# Designing a nanobody against an archaeal proteasome subunit

The target is proteasome subunit beta from Archaea: MEDVKKGTTTVAIVCKDAVVLATDRRASMGYLVAHKNVKKVYQIDDYIGATVAGSVGDIQSLIGSLKAEVNLYKMKNGAKMSTRSLATLTSHILHGQRYYPLIAWLVVAGFDDKPVAYSIDPIGGVNEDKAISTGSGSLVAYGVLESMYKDDMGWEEGAFVAIKAIKAAIERDLATGNGITMAVIDKDGYRELSDDEIVGLMNQN

The starting nanobody, numbered sequentially along its chain: QLQLVESGGGLVQAGGSMRLSCAASRNIADFIVGWHRQAPGKQRELVAKIFLFRLHYADSVKGRFTISRDNTKNTVYLQMNSLKVEDTAVYYCAALIREEFRLYWGQGTQVTVSS

Predicted structure:
């Protein structure tokens, strides 16, 4: 099957008391915009979210597997899985035979005792970082992150930086577009922002 | 299309050093590039990875191995110091082309560490 995939910009920003996840909404097939409102950020657990870049076809199965594993862990151990443990598990699942050769580039992010984010790519390994971008537009987004990221930002400032990074990628990466989806994860859990909230963040800064 | 060719493997005594090279057929400056290894009877495992200025190492090689890149030569290196018998494996270069979401592998180079 020729690829409805490719072309994504995702951003994760670790702020003082939260982590912000942001993505675009476009799926492309070559030069064609195949879908204009694609879900690329997912809630995995009460305090954990993920972004996905890459092949669209198996993403729902992968997300379902992650949710199932988190629920099994809770049932078995009587405690929630940490964000780091889920990131490690995700790397194992992606590089196991079940999903090979699924080419996906994920961020797993959450709030345990503090906000954290991990990048997982097809080469392997789990990389913790404070500012992460994935996908075809990631180099454009990194330009913004390098200039604007600061340690210990509040979540609204971090959200503004994420919006700027995605918007820059929308301008220059053919495969990134059609708006911004954003989630914030803090001590109170996972929350997806409305379009009005996103516009409000852009206008106040 | 991307071709990756590893070189530099061979026989070395424990405690010794060796440098592997992964030559690419095109510019790889913005690719994620890594070294994997597969010992006899074991699964292939990530050894080291480089993306932009970010480096990653497996715990078993931290402090002993260094990944680096020369973009003018389209080459990624793995410097291996303080080699152990356990480092014996076929070493593979891998690269991810971000825009294609496609993973490319080299043919591998044998590293044998004798005691």
């Amino acid at each position: 099957m020729e690829d409805v995939k490719k072309g994504t910009t995702t951003v994760a920003i670790v702020c003082k008391d939260a982590v912000v996840l942001a993505t675009d909404r476009r799926a492309s097939m070559g030069y064609l915009v195949a879908h204009k409102n694609v879900k690329k950020v997912y809630q995995i657990d009460d305090y954990i979210g993920a972004t996905v870049a890459g092949s669209v076809g198996d993403i729902q199965s992968l997300i379902g597997s992650l949710k199932a594993e988190v629920n099994l862990y809770k049932m078995k151990n009587g405690a929630k899985m940490s964000t780091r443990s889920l990131a490690t598990l995700t790397s194992h699942i992606l590089h196991g035979q079940r999903y090979y050769p699924l080419i996906a580039w994920l961020v797993v992010a959450g709030f345990d005792d503090k906000p954290v984010a991990y990048s997982i790519d097809p080469i392997g390994g789990v990389n913790e970082d404070k500012a992460i971008s994935t996908g075809s537009g990631s180099l454009v987004a990194y330009g913004v992150l390098e200039s604007m990221y600061k340690d210990d930002m509040g979540w609204e400032e971090g959200a503004f930086v994420a919006i700027k990074a995605i918007k820059a990628a929308i301008e220059r990466d053919l495969a990134t577009g059609n708006g911004i989806t954003m989630a914030v994860i803090d001590k109170d859990g996972y929350r997806e922002l409305s379009d009005d909230e996103i516009v409000g963040l852009m206008n106040q800064n | 299309q991307l071709q990756l060719v590893e070189s530099g493997g061979g026989l070395v005594q424990a405690g010794g050093s060796m440098r592997l090279s992964c030559a690419a057929s095109r510019n790889i400056a913005d690719f994620i590039v890594g070294w994997h290894r597969q010992a006899p009877g074991k699964q292939r495992e990530l050894v080291a990875k480089i993306f932009l200025f970010r480096l990653h190492y497996a715990d078993s090689v931290k402090g002993r191995f260094t990944i680096s890149r020369d973009n003018t030569k389209n080459t990624v290196y793995l410097q291996m110091n303080s080699l152990k018998v356990e480092d014996t494996a076929v070493y593979y270069c891998a690269a991810l082309i971000r825009e294609e979401f496609r993973l490319y592998w080299g043919q591998g180079t044998q590293v044998t560490v004798s005691s």

All structures here, and all verdicts on whether an edit helps, hurts or preserves binding, are computed rather than measured.

## 1. H56Y and F101Y

Q: Do H56Y in CDR2 and F101Y in CDR3 compromise binding relative to the starting design?

A: No, the variant is predicted to match it. Y56 still lies against target G125 and N127 but lacks histidine's hydrogen bond to N127. Y101 keeps phenylalanine's contacts with target K6, A53, G54 and I103. The starting design remains the current lead.

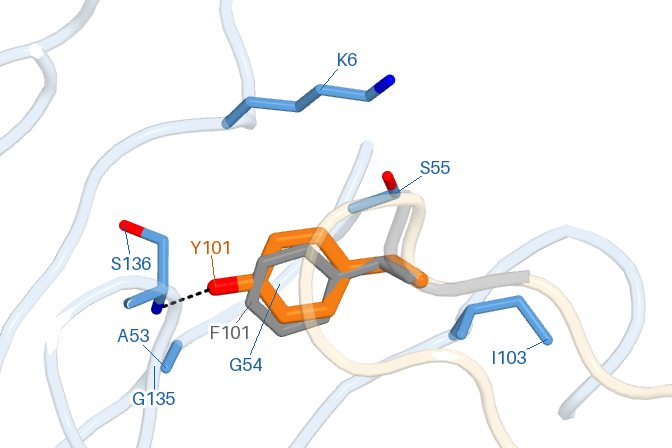
F101Y beside target K6, A53, G54 and I103, with the old side chain gray, the new one orange and target residues blue. These views use one predicted model apiece and draw its polar contacts as dashes; the text counts only contacts that most of the models share.

## 2. H56Y and F101M

Q: Does pairing H56Y with F101M improve or worsen binding?

A: It improves predicted binding, and both edits carry forward. Y56 now touches only target G125. M101 leaves target K6 and A53, keeps G54 and I103, and reaches A104 and W105. The previous variant also had H56Y, which points to methionine, perhaps because a flexible chain fits this greasy patch better than a ring.

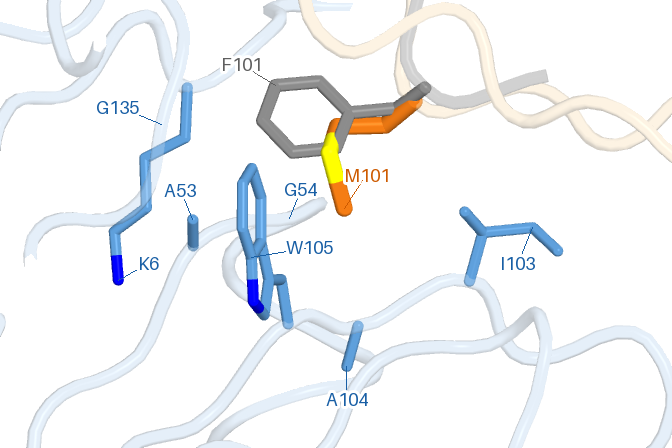
F101M with target G54, I103, A104 and W105.

## 3. L52Q

Q: Where does L52Q, in CDR2, stand relative to the current lead?

A: Far behind, by prediction. Leucine rests against Y142 on a target helix, where a polar amide may be a poor substitute. The variant cannot be placed reliably, so its contacts are unknown.

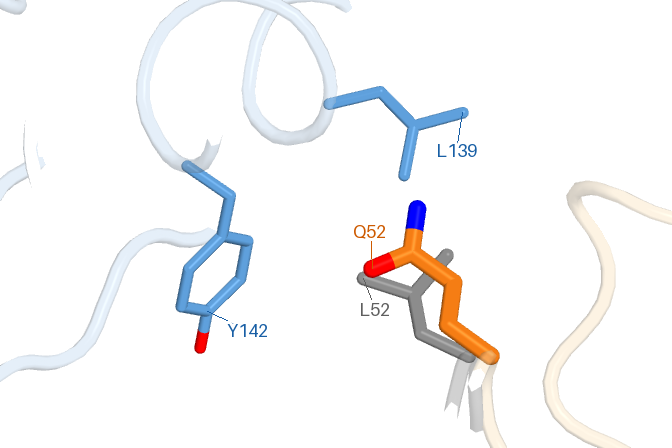
L52Q laid onto the earlier design's pose, beside target L139 and Y142.

## 4. I32R

Q: Would I32R, in CDR1, be a step backward?

A: Yes, predicted binding worsens sharply. Isoleucine touches target W105, D121 and I123. Arginine gains a salt bridge to D121 but loses I123, while binder F51 loses target W105. The new charge pair apparently cannot repay the lost hydrophobic packing.

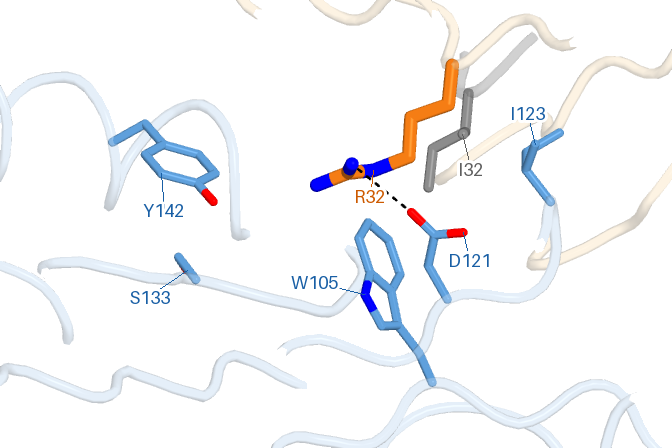
I32R with target W105, D121 and I123.

## 5. F51H and R54K

Q: Would the CDR2 variant with F51H and R54K bind better or worse than the current lead?

A: Neither; it is expected to bind about the same. H51 keeps target W105 but gives up L139 and Y142. K54 retains the salt bridge to target D129 and drops the one to E146. Those helix contacts seem dispensable here. Neither edit is kept.

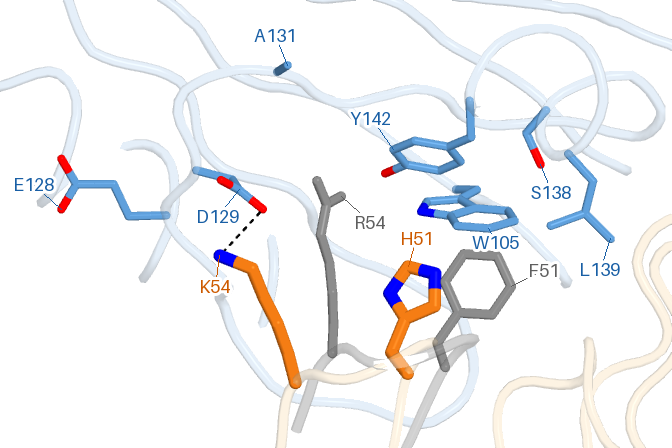
F51H and R54K with target W105, D129, L139 and Y142.

## 6. L96F

Q: Does L96F, in CDR3, compromise binding?

A: No, it is a large predicted improvement and becomes the current lead. Phenylalanine keeps leucine's contacts with target P122 and I123 and extends to W105, although binder M101 loses its own contact there. The larger ring plausibly fills the space between the target's loop and its strand tryptophan.

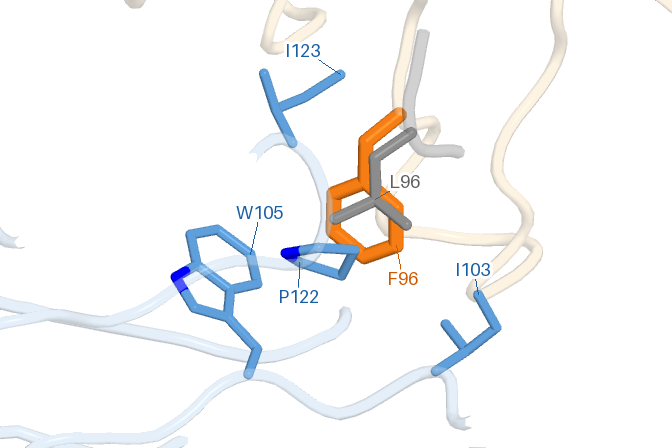
L96F with target W105, P122 and I123.

## 7. F51L and R54K

Q: Do F51L and R54K together improve or worsen binding?

A: They worsen it in the prediction. Binder position 51 trades target W105 for N127, while K54 preserves the salt bridge to target D129. Binder K49 and Y56 also lose some packing. Since R54K was tolerated alongside H51, losing the ring at 51 is the likelier cause, though neither edit is isolated and the lead has since changed.

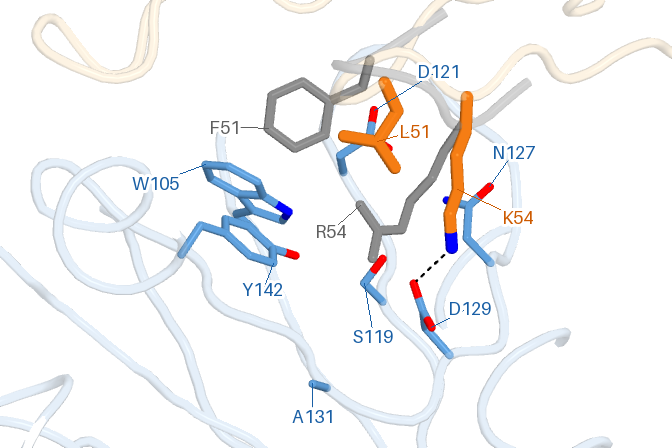
F51L and R54K with target W105, N127 and D129.

## 8. D30G and L103D

Q: Where does a variant with D30G in CDR1 and L103D in CDR3 stand?

A: Its predicted binding falls far behind the current lead's. G30 nearly loses touch with target L139. Binder L103 lies against target I103, P122 and I123, whereas aspartate only grazes I103. A charge on that nonpolar surface is probably costly, but the glycine may contribute too.

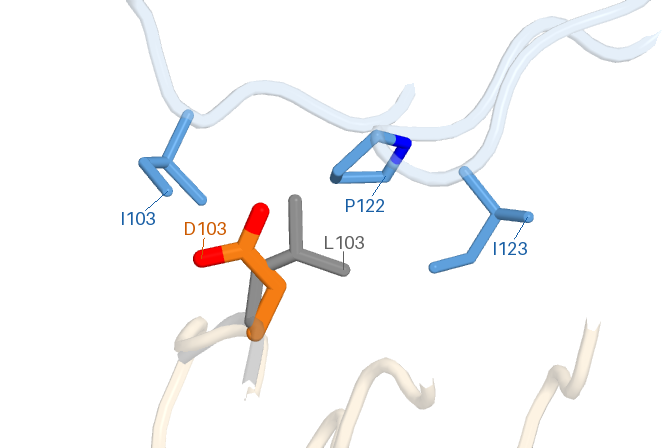
L103D with target I103, P122 and I123.

## 9. I32M

Q: Would I32M be a step backward for this binder?

A: Yes, modelled binding worsens. Methionine meets the same target residues as isoleucine, W105, D121 and I123, although binder K49 loses its packing against D121. The contacts explain little. With arginine also unfavorable, this position may prefer a compact, branched shape.

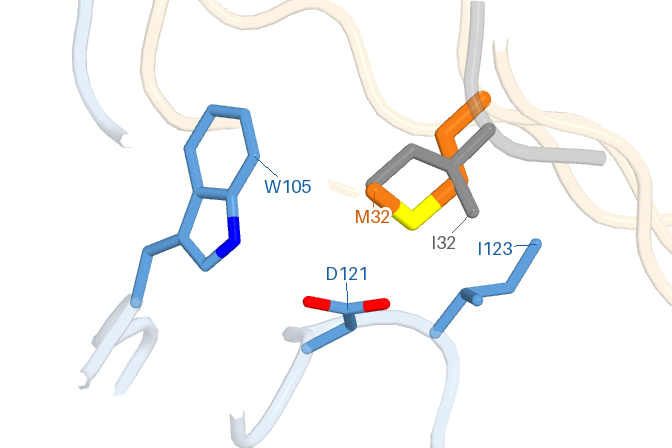
I32M with target W105, D121 and I123.

## 10. G34W and A94L

Q: Would G34W in CDR1 plus A94L in CDR3 bind better or worse than the current lead?

A: Far worse, the prediction says. Both original residues are tiny and just brush target I123, and the variant has no dependable placement. Added bulk may crowd the target's loop, but either edit could be responsible.

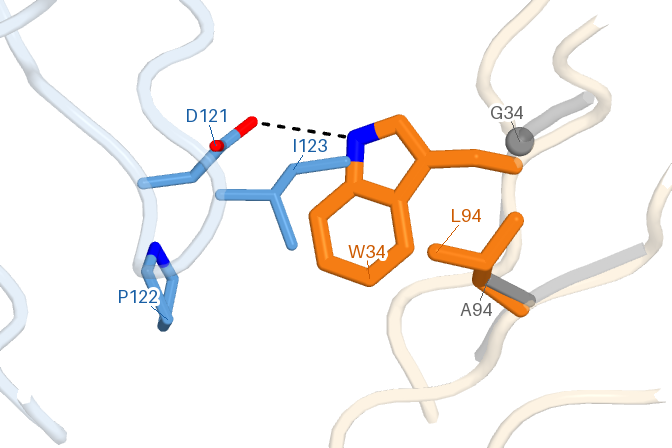
G34W and A94L with target D121, P122 and I123.

## 11. A94I

Q: Does A94I compromise binding?

A: No, it is predicted to match the current lead, which stays. Isoleucine turns alanine's glancing contact with target I123 into proper packing, but binder L103 loses I123. The gain and loss may cancel.

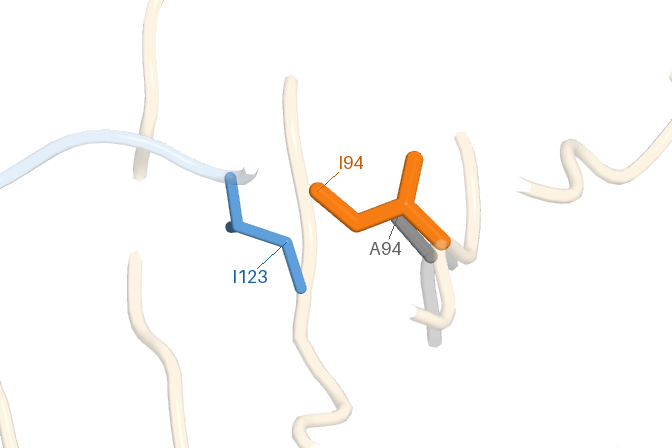
A94I beside target I123.

## 12. D30P

Q: Does D30P improve or worsen binding?

A: Neither; it looks neutral in the model and is not kept. Aspartate leans on target L139, while proline hardly reaches it. That contact seems to matter little, which adds to the suspicion that L103D drove the drop in variant 8.

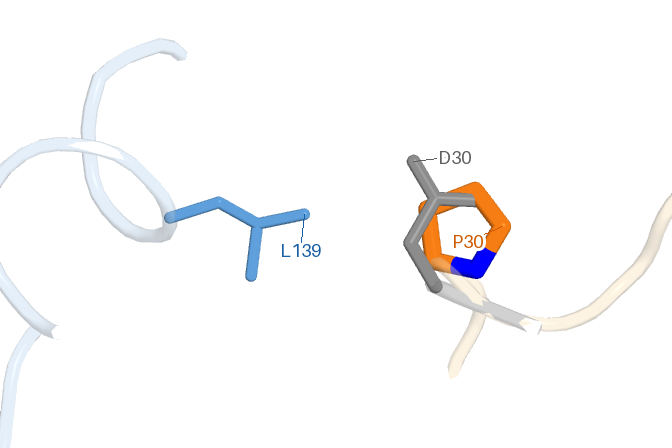
D30P beside target L139.

## 13. F51E

Q: Where does F51E stand relative to the current lead?

A: Behind it in predicted binding. The ring's contact with target W105 disappears, and glutamate sits near the similarly charged target D121. Repulsion may add to the cost. Across histidine, leucine and glutamate, only the variant retaining a ring against W105 holds level.

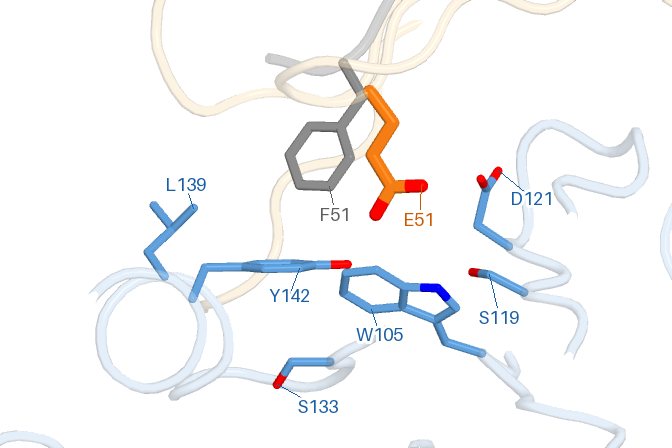
F51E with target W105 and D121.

## 14. G34K

Q: Would G34K be a step backward?

A: Yes, a large one is predicted. Glycine skims target I123, and the lysine variant yields no trustworthy binding arrangement. Together with the variant containing G34W, this suggests there is little room for a long or bulky side chain.

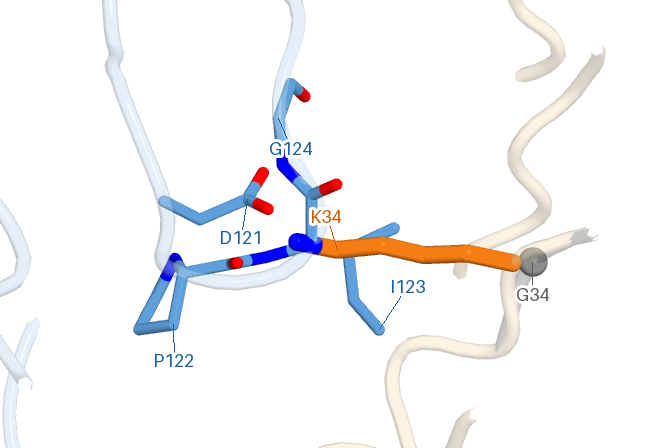
G34K laid onto the earlier design's pose, near target D121, P122, I123 and G124.

## 15. R98P

Q: Would R98P, in CDR3, bind better or worse than the current lead?

A: Better, by prediction, and the edit is kept. Arginine touches target W105, G135, S136 and L139 and hydrogen-bonds to the S136 backbone. Proline retains only W105, while binder M101 trades target I103 for W105 and G135. Proline's own contacts do not explain the gain; it may stiffen CDR3 in a favorable shape.

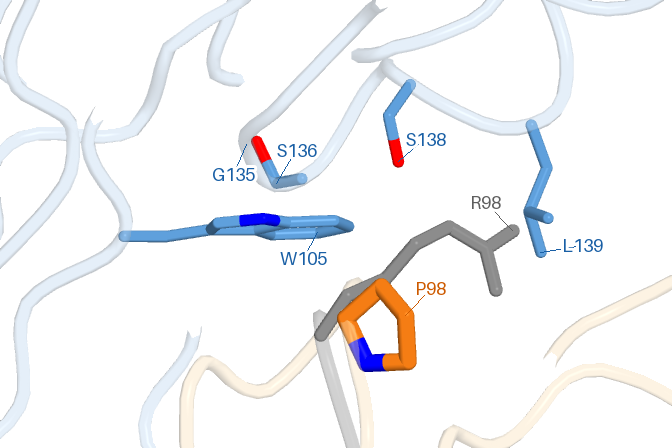
R98P with target W105, G135, S136 and L139.

## What this target wants from a binder

The best design carries H56Y, L96F, R98P and F101M. It is predicted to bind far better than the start, with a confidently modelled interface.

Its sequence: QLQLVESGGGLVQAGGSMRLSCAASRNIADFIVGWHRQAPGKQRELVAKIFLFRLYYADSVKGRFTISRDNTKNTVYLQMNSLKVEDTAVYYCAAFIPEEMRLYWGQGTQVTVSS

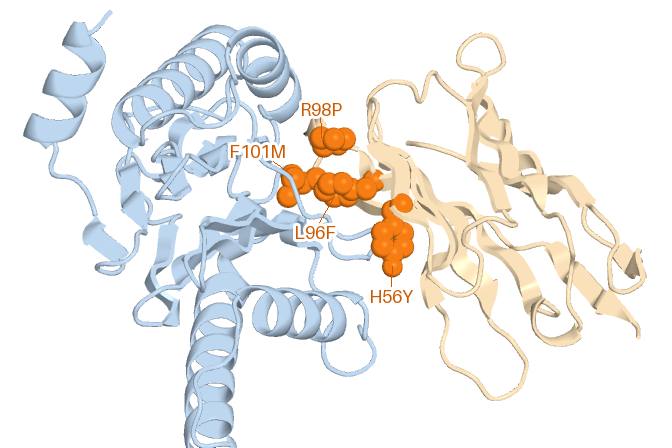
The final complex, with the target pale blue, the binder pale orange and side chains that differ from the start as orange spheres.

The predictions favor hydrophobic cover over target W105 and the loop at P122 and I123. On the binder, that means phenylalanine at 96, branched isoleucine at 32, a ring at 51 and probably a nonpolar residue at 103. Proline at 98 and flexible methionine at 101 complete the packing around W105.

Polar contacts border this patch. Binder H36 hydrogen-bonds to the target's I123 backbone and binder K49 pairs with target D121, though neither is varied. At binder 54, arginine or lysine can pair with target D129. Binder positions 30 and 94 tolerate proline and isoleucine, respectively, without gain.

The predictions argue against bulk at binder 34, glutamine in place of leucine at 52, and long side chains at 32. They also disfavor new charges at 32, 51 and probably 103, even where a salt bridge is on offer.